User: A methionine on a helix lies amid the site I am studying on antibiotic biosynthesis monooxygenase from Gammaproteobacteria. How does my 73-residue minibinder sit there?

Target: MLAISARIEVASKDIAAYIAAAQSIIEPTHAEPGCHLYAIAVDINLPNVIWITEQWENDDALLAHLAMPHIAEFMAFCGTVEITDMNVIRYDLSAVGPLVLPEA

Starting binder: MTEKARKVVEKALERMYEELRKRGFTEEQVREFGRQAEEILKENERRGFGIAELAKVLIKLFKQLAKFIKENQ

Predicted complex (target, then binder):
Amino acid sequence: MLAISARIEVASKDIAAYIAAAQSIIEPTHAEPGCHLYAIAVDINLPNVIWITEQWENDDALLAHLAMPHIAEFMAFCGTVEITDMNVIRYDLSAVGPLVLPEA
Amino acid sequence: MTEKARKVVEKALERMYEELRKRGFTEEQVREFGRQAEEILKENERRGFGIAELAKVLIKLFKQLAKFIKENQ
């Protein structure tokens, strides 16, 4: 199982259009096999910065996601706006569960 | 580039070629875009290629498609 943290900086002139387009891919992505989490948020300090938090069953699920028609349409849209930075981090997960604080 | 990642890129390129044909571009123009796309892929393979880089490469290819349509209309 893996998690993805993506930080996307969009030119201020394009951020509203980016947000509108990004909203369209959330529900179709939740329906994809192996999608455990897919959330898109605007940074509360930087209104032109977007965070995407994802969790996927395995690499095959993530690769299939990148090939989906709704993602192709979104990426075509992304080609029409000014994305000024993109940082994508992969986390390999040994375990997933509720936060349990140590007692001892 | 892994075989599975290559299949994702190939599927994306097929959709881009279909978009060009739908807009009335000639097969010669589609092949020219294909050559430009291959140069982007070649350059990015030199830097290593993980899943994170796949999303960046796909966006670069879509940016090139948008530029090609604009310059050849």

Advisor: Its first and third helices cover a largely nonpolar surface around that residue, target Met75. All structures and binding effects here come from computation, not experiment. Each trial is compared with the parent, the best design so far.

User: Binder Ala5 grazes target Leu63. Is A5M likely to make the binder stickier?

Advisor: Yes, likely stickier, and A5M is carried forward. Methionine also only brushes target Leu63. It offers more nonpolar surface, but the contacts do not explain the gain.

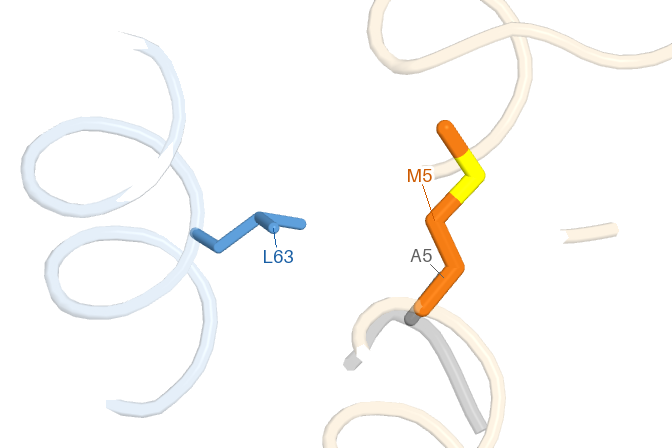
A5M beside target Leu63, with the old side chain gray, the new one orange and target residues blue. In every panel, a dashed line is a polar contact in that particular model; a bond that most other predictions lack is treated as absent in the text.

User: Binder Lys11 skims target Ala67, Leu58 rests on target Met75, and Phe62 covers target Ala72, Met75 and Ala76. Should I expect K11A, L58A and F62W together to boost binding?

Advisor: No, expect about the same binding, so the parent stays. Neither alanine keeps a steady contact, tryptophan meets target Met75 and Ala76, and binder Ala52 leaves target Val88. Gains and losses may cancel, but the three effects cannot be separated.

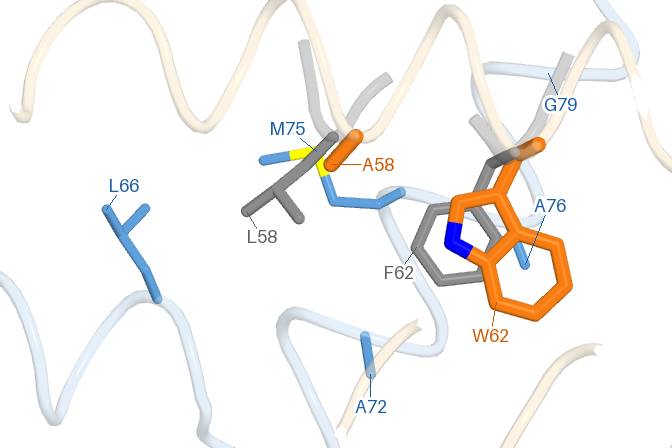
F62W and L58A near target Leu66, Ala72, Met75 and Ala76.

User: Would F62Y alone, replacing that same phenylalanine, be preferred over the parent?

Advisor: Yes, it is predicted to bind far better and becomes the parent. Tyrosine keeps target Met75 and Ala76 but loses Ala72, and binder Ala52 leaves target Val88. No hydrogen bond to the target appears for the hydroxyl, so the large gain is unexplained.

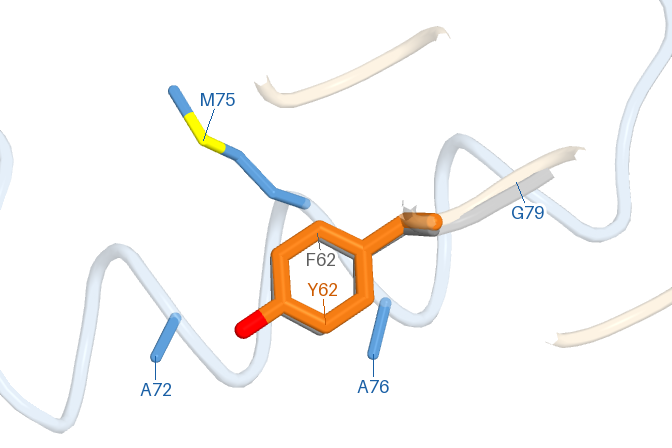
F62Y among target Ala72, Met75, Ala76 and Gly79.

User: Binder Lys56 lies against target Met86 and Val88 and hydrogen-bonds to that methionine's backbone. Would you expect K56L to loosen the hold?

Advisor: Yes, the modelled hold loosens. Leucine only grazes target Met86, and its side chain cannot donate a hydrogen bond. Those losses probably outweigh a new bond from binder Lys63 to the backbone of target Val81.

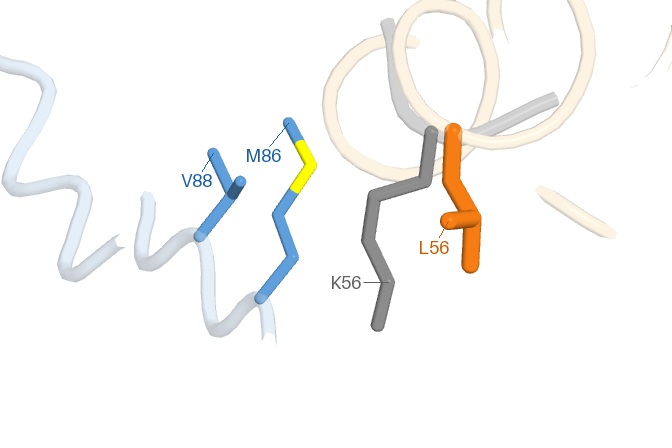
K56L beside target Met86 and Val88.

User: Binder Lys4 forms a salt bridge with target Asp60 and leans on target Leu63. Is my colleague right that K4W binds more poorly than the parent?

Advisor: Yes, predicted binding is far weaker. Tryptophan retains target Leu63, but the salt bridge goes, as does binder Ile51's contact with that leucine. A bulky neutral ring seems a poor partner for the acidic aspartate.

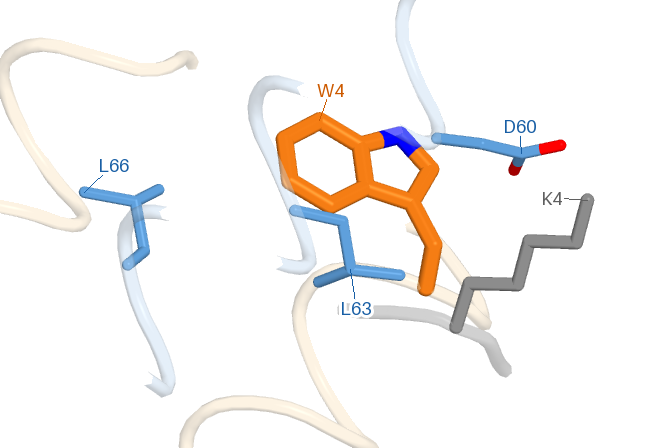
K4W near target Asp60, Leu63 and Leu66.

User: Binder Arg15 hydrogen-bonds to target Ala67's backbone and touches target Ala72. Binder Ile59 meets target Met75, Cys78 and Met86, and binder Tyr62 covers target Met75 and Ala76. Are R15F, I59L and Y62F together likely to make it stickier?

Advisor: Yes, likely stickier, and all three enter the parent. Binder Phe15 lies on target Ala72 and Glu73, Leu59 on target Cys78 and Ile83, and Phe62 regains target Ala72. Binder Ala52 returns to target Val88, while binder Ala66 reaches target Gly79 and Thr80. Broader packing may explain the gain, though no single replacement can take the credit.

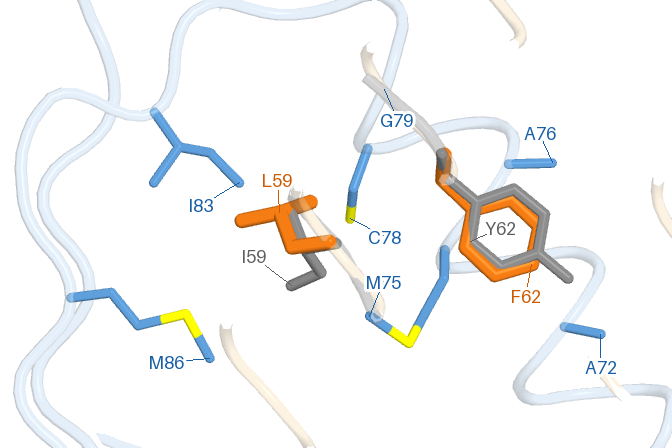
I59L and Y62F among target Ala72, Met75, Cys78, Ile83 and Met86.

User: With binder Phe15 on target Ala72 and Glu73, should I expect F15N to boost binding?

Advisor: No, expect a steep decline. Asparagine finds no lasting contact, binder Val8 loses target Leu66 and Ala67, and binder Ala66 loses target Gly79. The short polar side chain probably cannot span the gap that the ring fills.

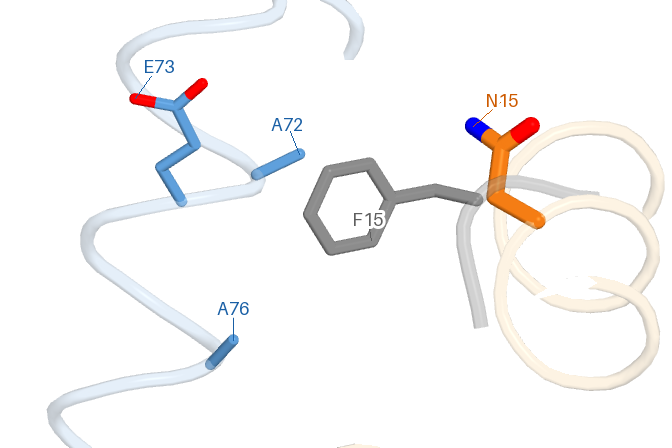
F15N near target Ala72, Glu73 and Ala76.

User: Binder Met5 just brushes target Leu63. Would the M5W variant be preferred for engaging the target?

Advisor: No, the parent is predicted to bind better. Tryptophan makes no steady contact with the target. Perhaps a flexible chain can settle at this edge where a large rigid ring cannot.

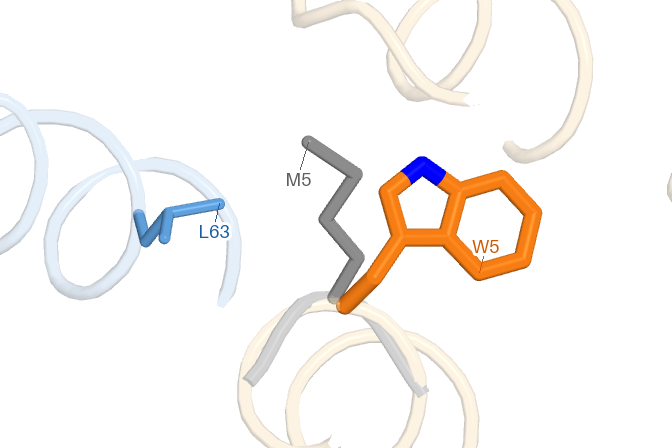
M5W beside target Leu63.

User: Binder Leu59 nestles against target Cys78 and Ile83. Would you expect L59Q to loosen the hold?

Advisor: Yes, it is expected to loosen. Glutamine trades both partners for target Met86, against which binder Lys56 stops packing. A polar amide likely suits this greasy patch poorly.

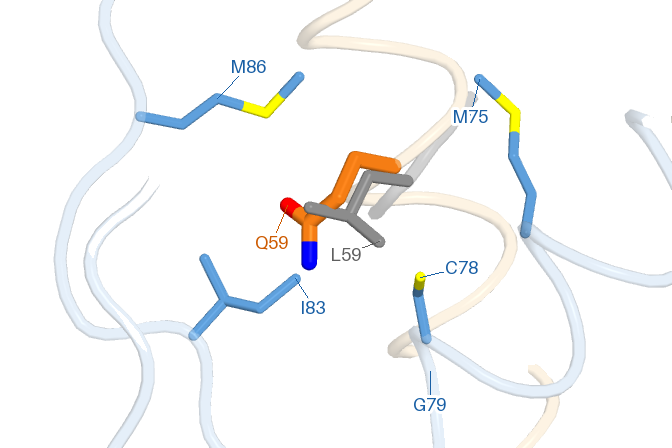
L59Q among target Met75, Cys78, Ile83 and Met86.

User: Binder Lys4 engages target Asp60 and Leu63, Ile51 meets target Asp59, Leu62 and Leu63, and Leu58 touches target Met75. My colleague thinks combining K4R, I51M and L58I weakens binding. Is that true?

Advisor: Yes, the prediction agrees with your colleague. All three keep their partners, salt bridge included, although binder Ala66 loses target Gly79. The new shapes may fit less snugly, but the contacts identify no culprit.

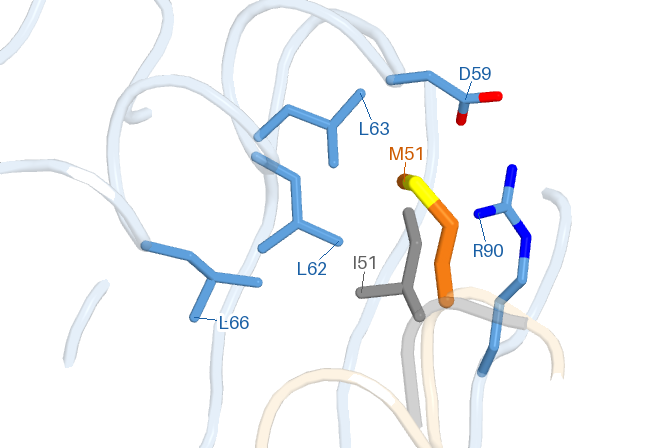
I51M near target Asp59, Leu62, Leu63 and Arg90.

User: Binder Ala55 lightly touches target Met75 and Met86. Is A55K likely to make the binder stickier?

Advisor: No, likely less sticky. Lysine gains a salt bridge with target Glu54 and lies along target Leu66. Stripping water from a charge inside the interface may cost more than that pairing repays.

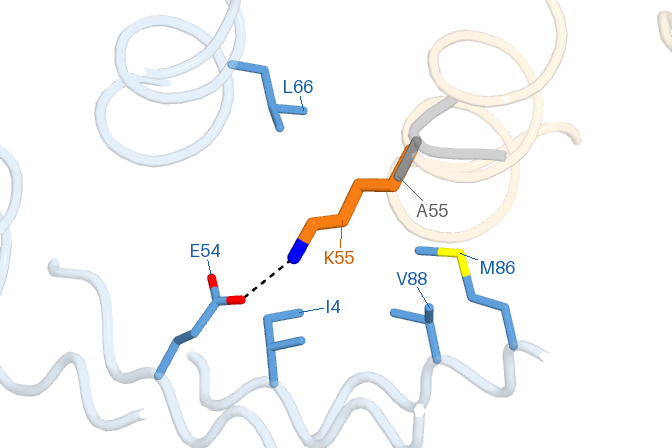
A55K among target Glu54, Leu66, Met86 and Val88.

User: Binder Val8 sits on target Leu63, Leu66 and Ala67, Leu58 on target Met75, and Phe62 on target Ala72, Met75 and Ala76. Should I expect a boost from V8L, L58M and F62Y together?

Advisor: No, expect a large decline. Binder Leu8 loses target Leu63, Met58 only skims target Leu66 and Met75, and Tyr62 loses target Ala72. Binder Leu54 and Ala66 also leave target Leu66 and Gly79, respectively. Since F62Y alone helps an earlier parent, the other replacements or the changed surroundings probably account for the drop.

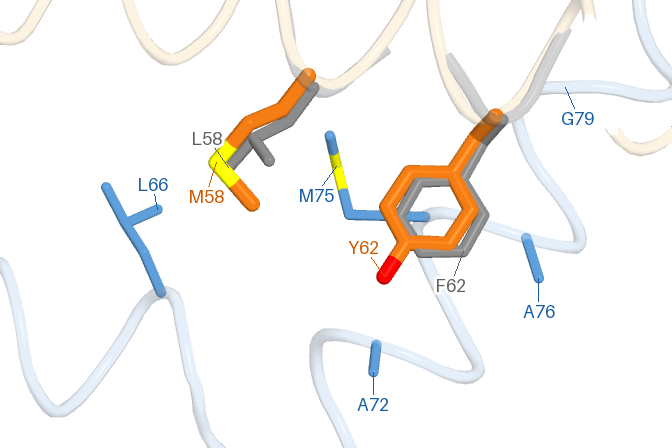
F62Y and L58M near target Leu66, Ala72, Met75 and Ala76.

User: Binder Phe15 contacts target Ala72 and Glu73, Leu54 contacts target Leu66, and Ala66 contacts target Gly79 and Thr80. Would a variant with F15Y, L54I and A66M be preferred?

Advisor: No, the parent has better computed binding. Tyrosine loses target Glu73, isoleucine keeps target Leu66, and methionine adds target Ala76. Binder Lys4 also gains packing against target Asp60. Added contact need not mean better fit, and the responsible replacement is unclear.

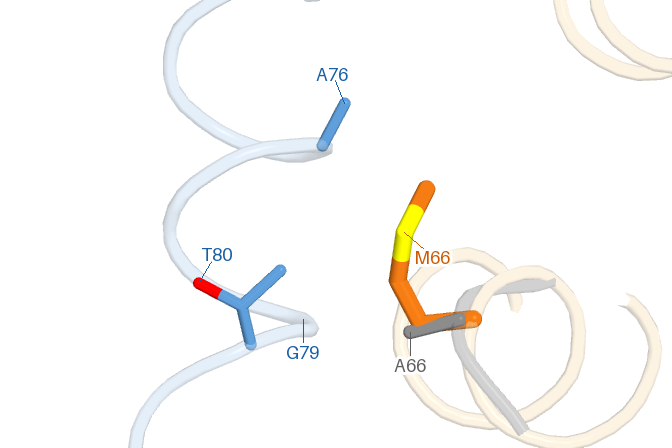
A66M beside target Ala76, Gly79 and Thr80.

User: Binder Leu58 rests against target Met75. Would you expect L58K to loosen the hold?

Advisor: Yes, a looser hold is predicted. Lysine leaves target Met75 and hydrogen-bonds to target Leu66's backbone. Binder Leu59 picks up that methionine, while binder Val8 loses target Ala67. The new bond probably cannot pay for placing a charge among nonpolar residues.

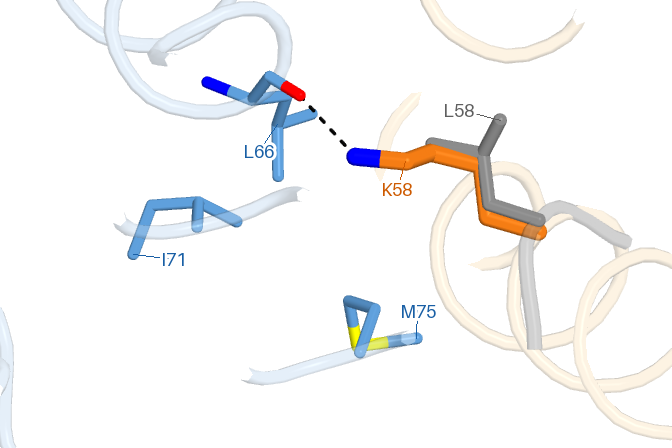
L58K among target Leu66, Ile71 and Met75.

User: Binder Ala55 still only grazes target Met75 and Met86. My colleague thinks A55Y binds more poorly than the parent. What is your opinion?

Advisor: No, predicted binding is comparable, and the parent stays. Tyrosine hydrogen-bonds to target Glu54 and presses against target Leu66 and Val88, while binder Leu59 adds target Met75 and Met86. Binder Ile51, however, loses target Asp59 and Leu63, which may offset those gains.

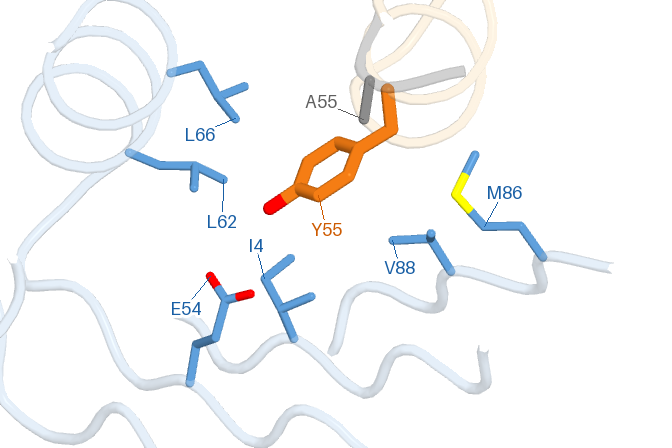
A55Y among target Glu54, Leu66, Met86 and Val88.

User: With binder Leu59 against target Cys78 and Ile83, is L59W likely to make the binder stickier?

Advisor: No, likely less sticky. Tryptophan keeps target Ile83 but swaps Cys78 for Met86, and binder Lys56 loses its packing there, as it does with L59Q. The ring may crowd its neighbor, so nonpolar character alone seems insufficient.

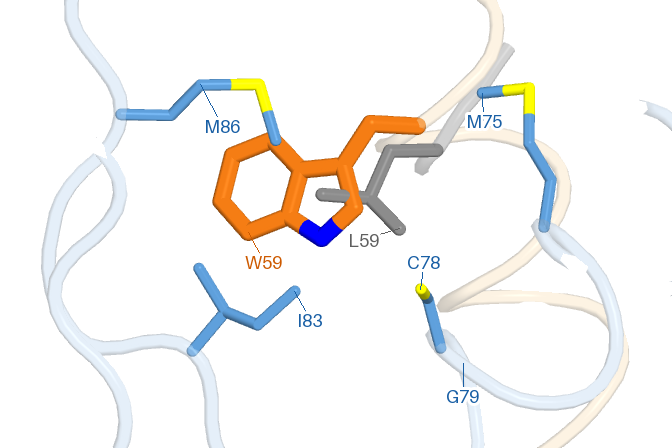
L59W among target Met75, Cys78, Ile83 and Met86.

User: Which design comes out best?

Advisor: The one carrying A5M, R15F and I59L, with binder position 62 back at phenylalanine. It is predicted to bind far better than the start, and its interface is modelled with confidence.

Its sequence: MTEKMRKVVEKALEFMYEELRKRGFTEEQVREFGRQAEEILKENERRGFGIAELAKVLLKLFKQLAKFIKENQ

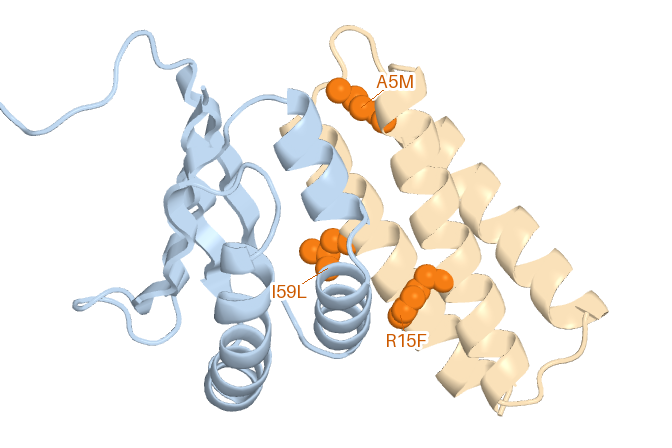
The whole complex, with the target pale blue, the binder pale orange and side chains that differ from the start as orange spheres.

User: What does this target want from a binder?

Advisor: The predictions favor a closely fitted nonpolar center: binder Val8, Ile51 and Leu54 over the patch formed by target Leu62, Leu63 and Leu66, binder Leu58 on target Met75, and binder Leu59 against target Cys78 and Ile83. They favor aromatic rings along the target helix from Ala72 to Ala76, with phenylalanine at binder position 15 and phenylalanine or, depending on its neighbors, tyrosine at 62. At the edges, they favor binder Met5, Lys4 paired with target Asp60, and Lys56 bonded to target Met86's backbone.

In the binder, they argue against trading those lysines for nonpolar residues, putting lysine at 55 or 58, placing a polar amide at 15 or 59, and fitting tryptophan at 5 or 59.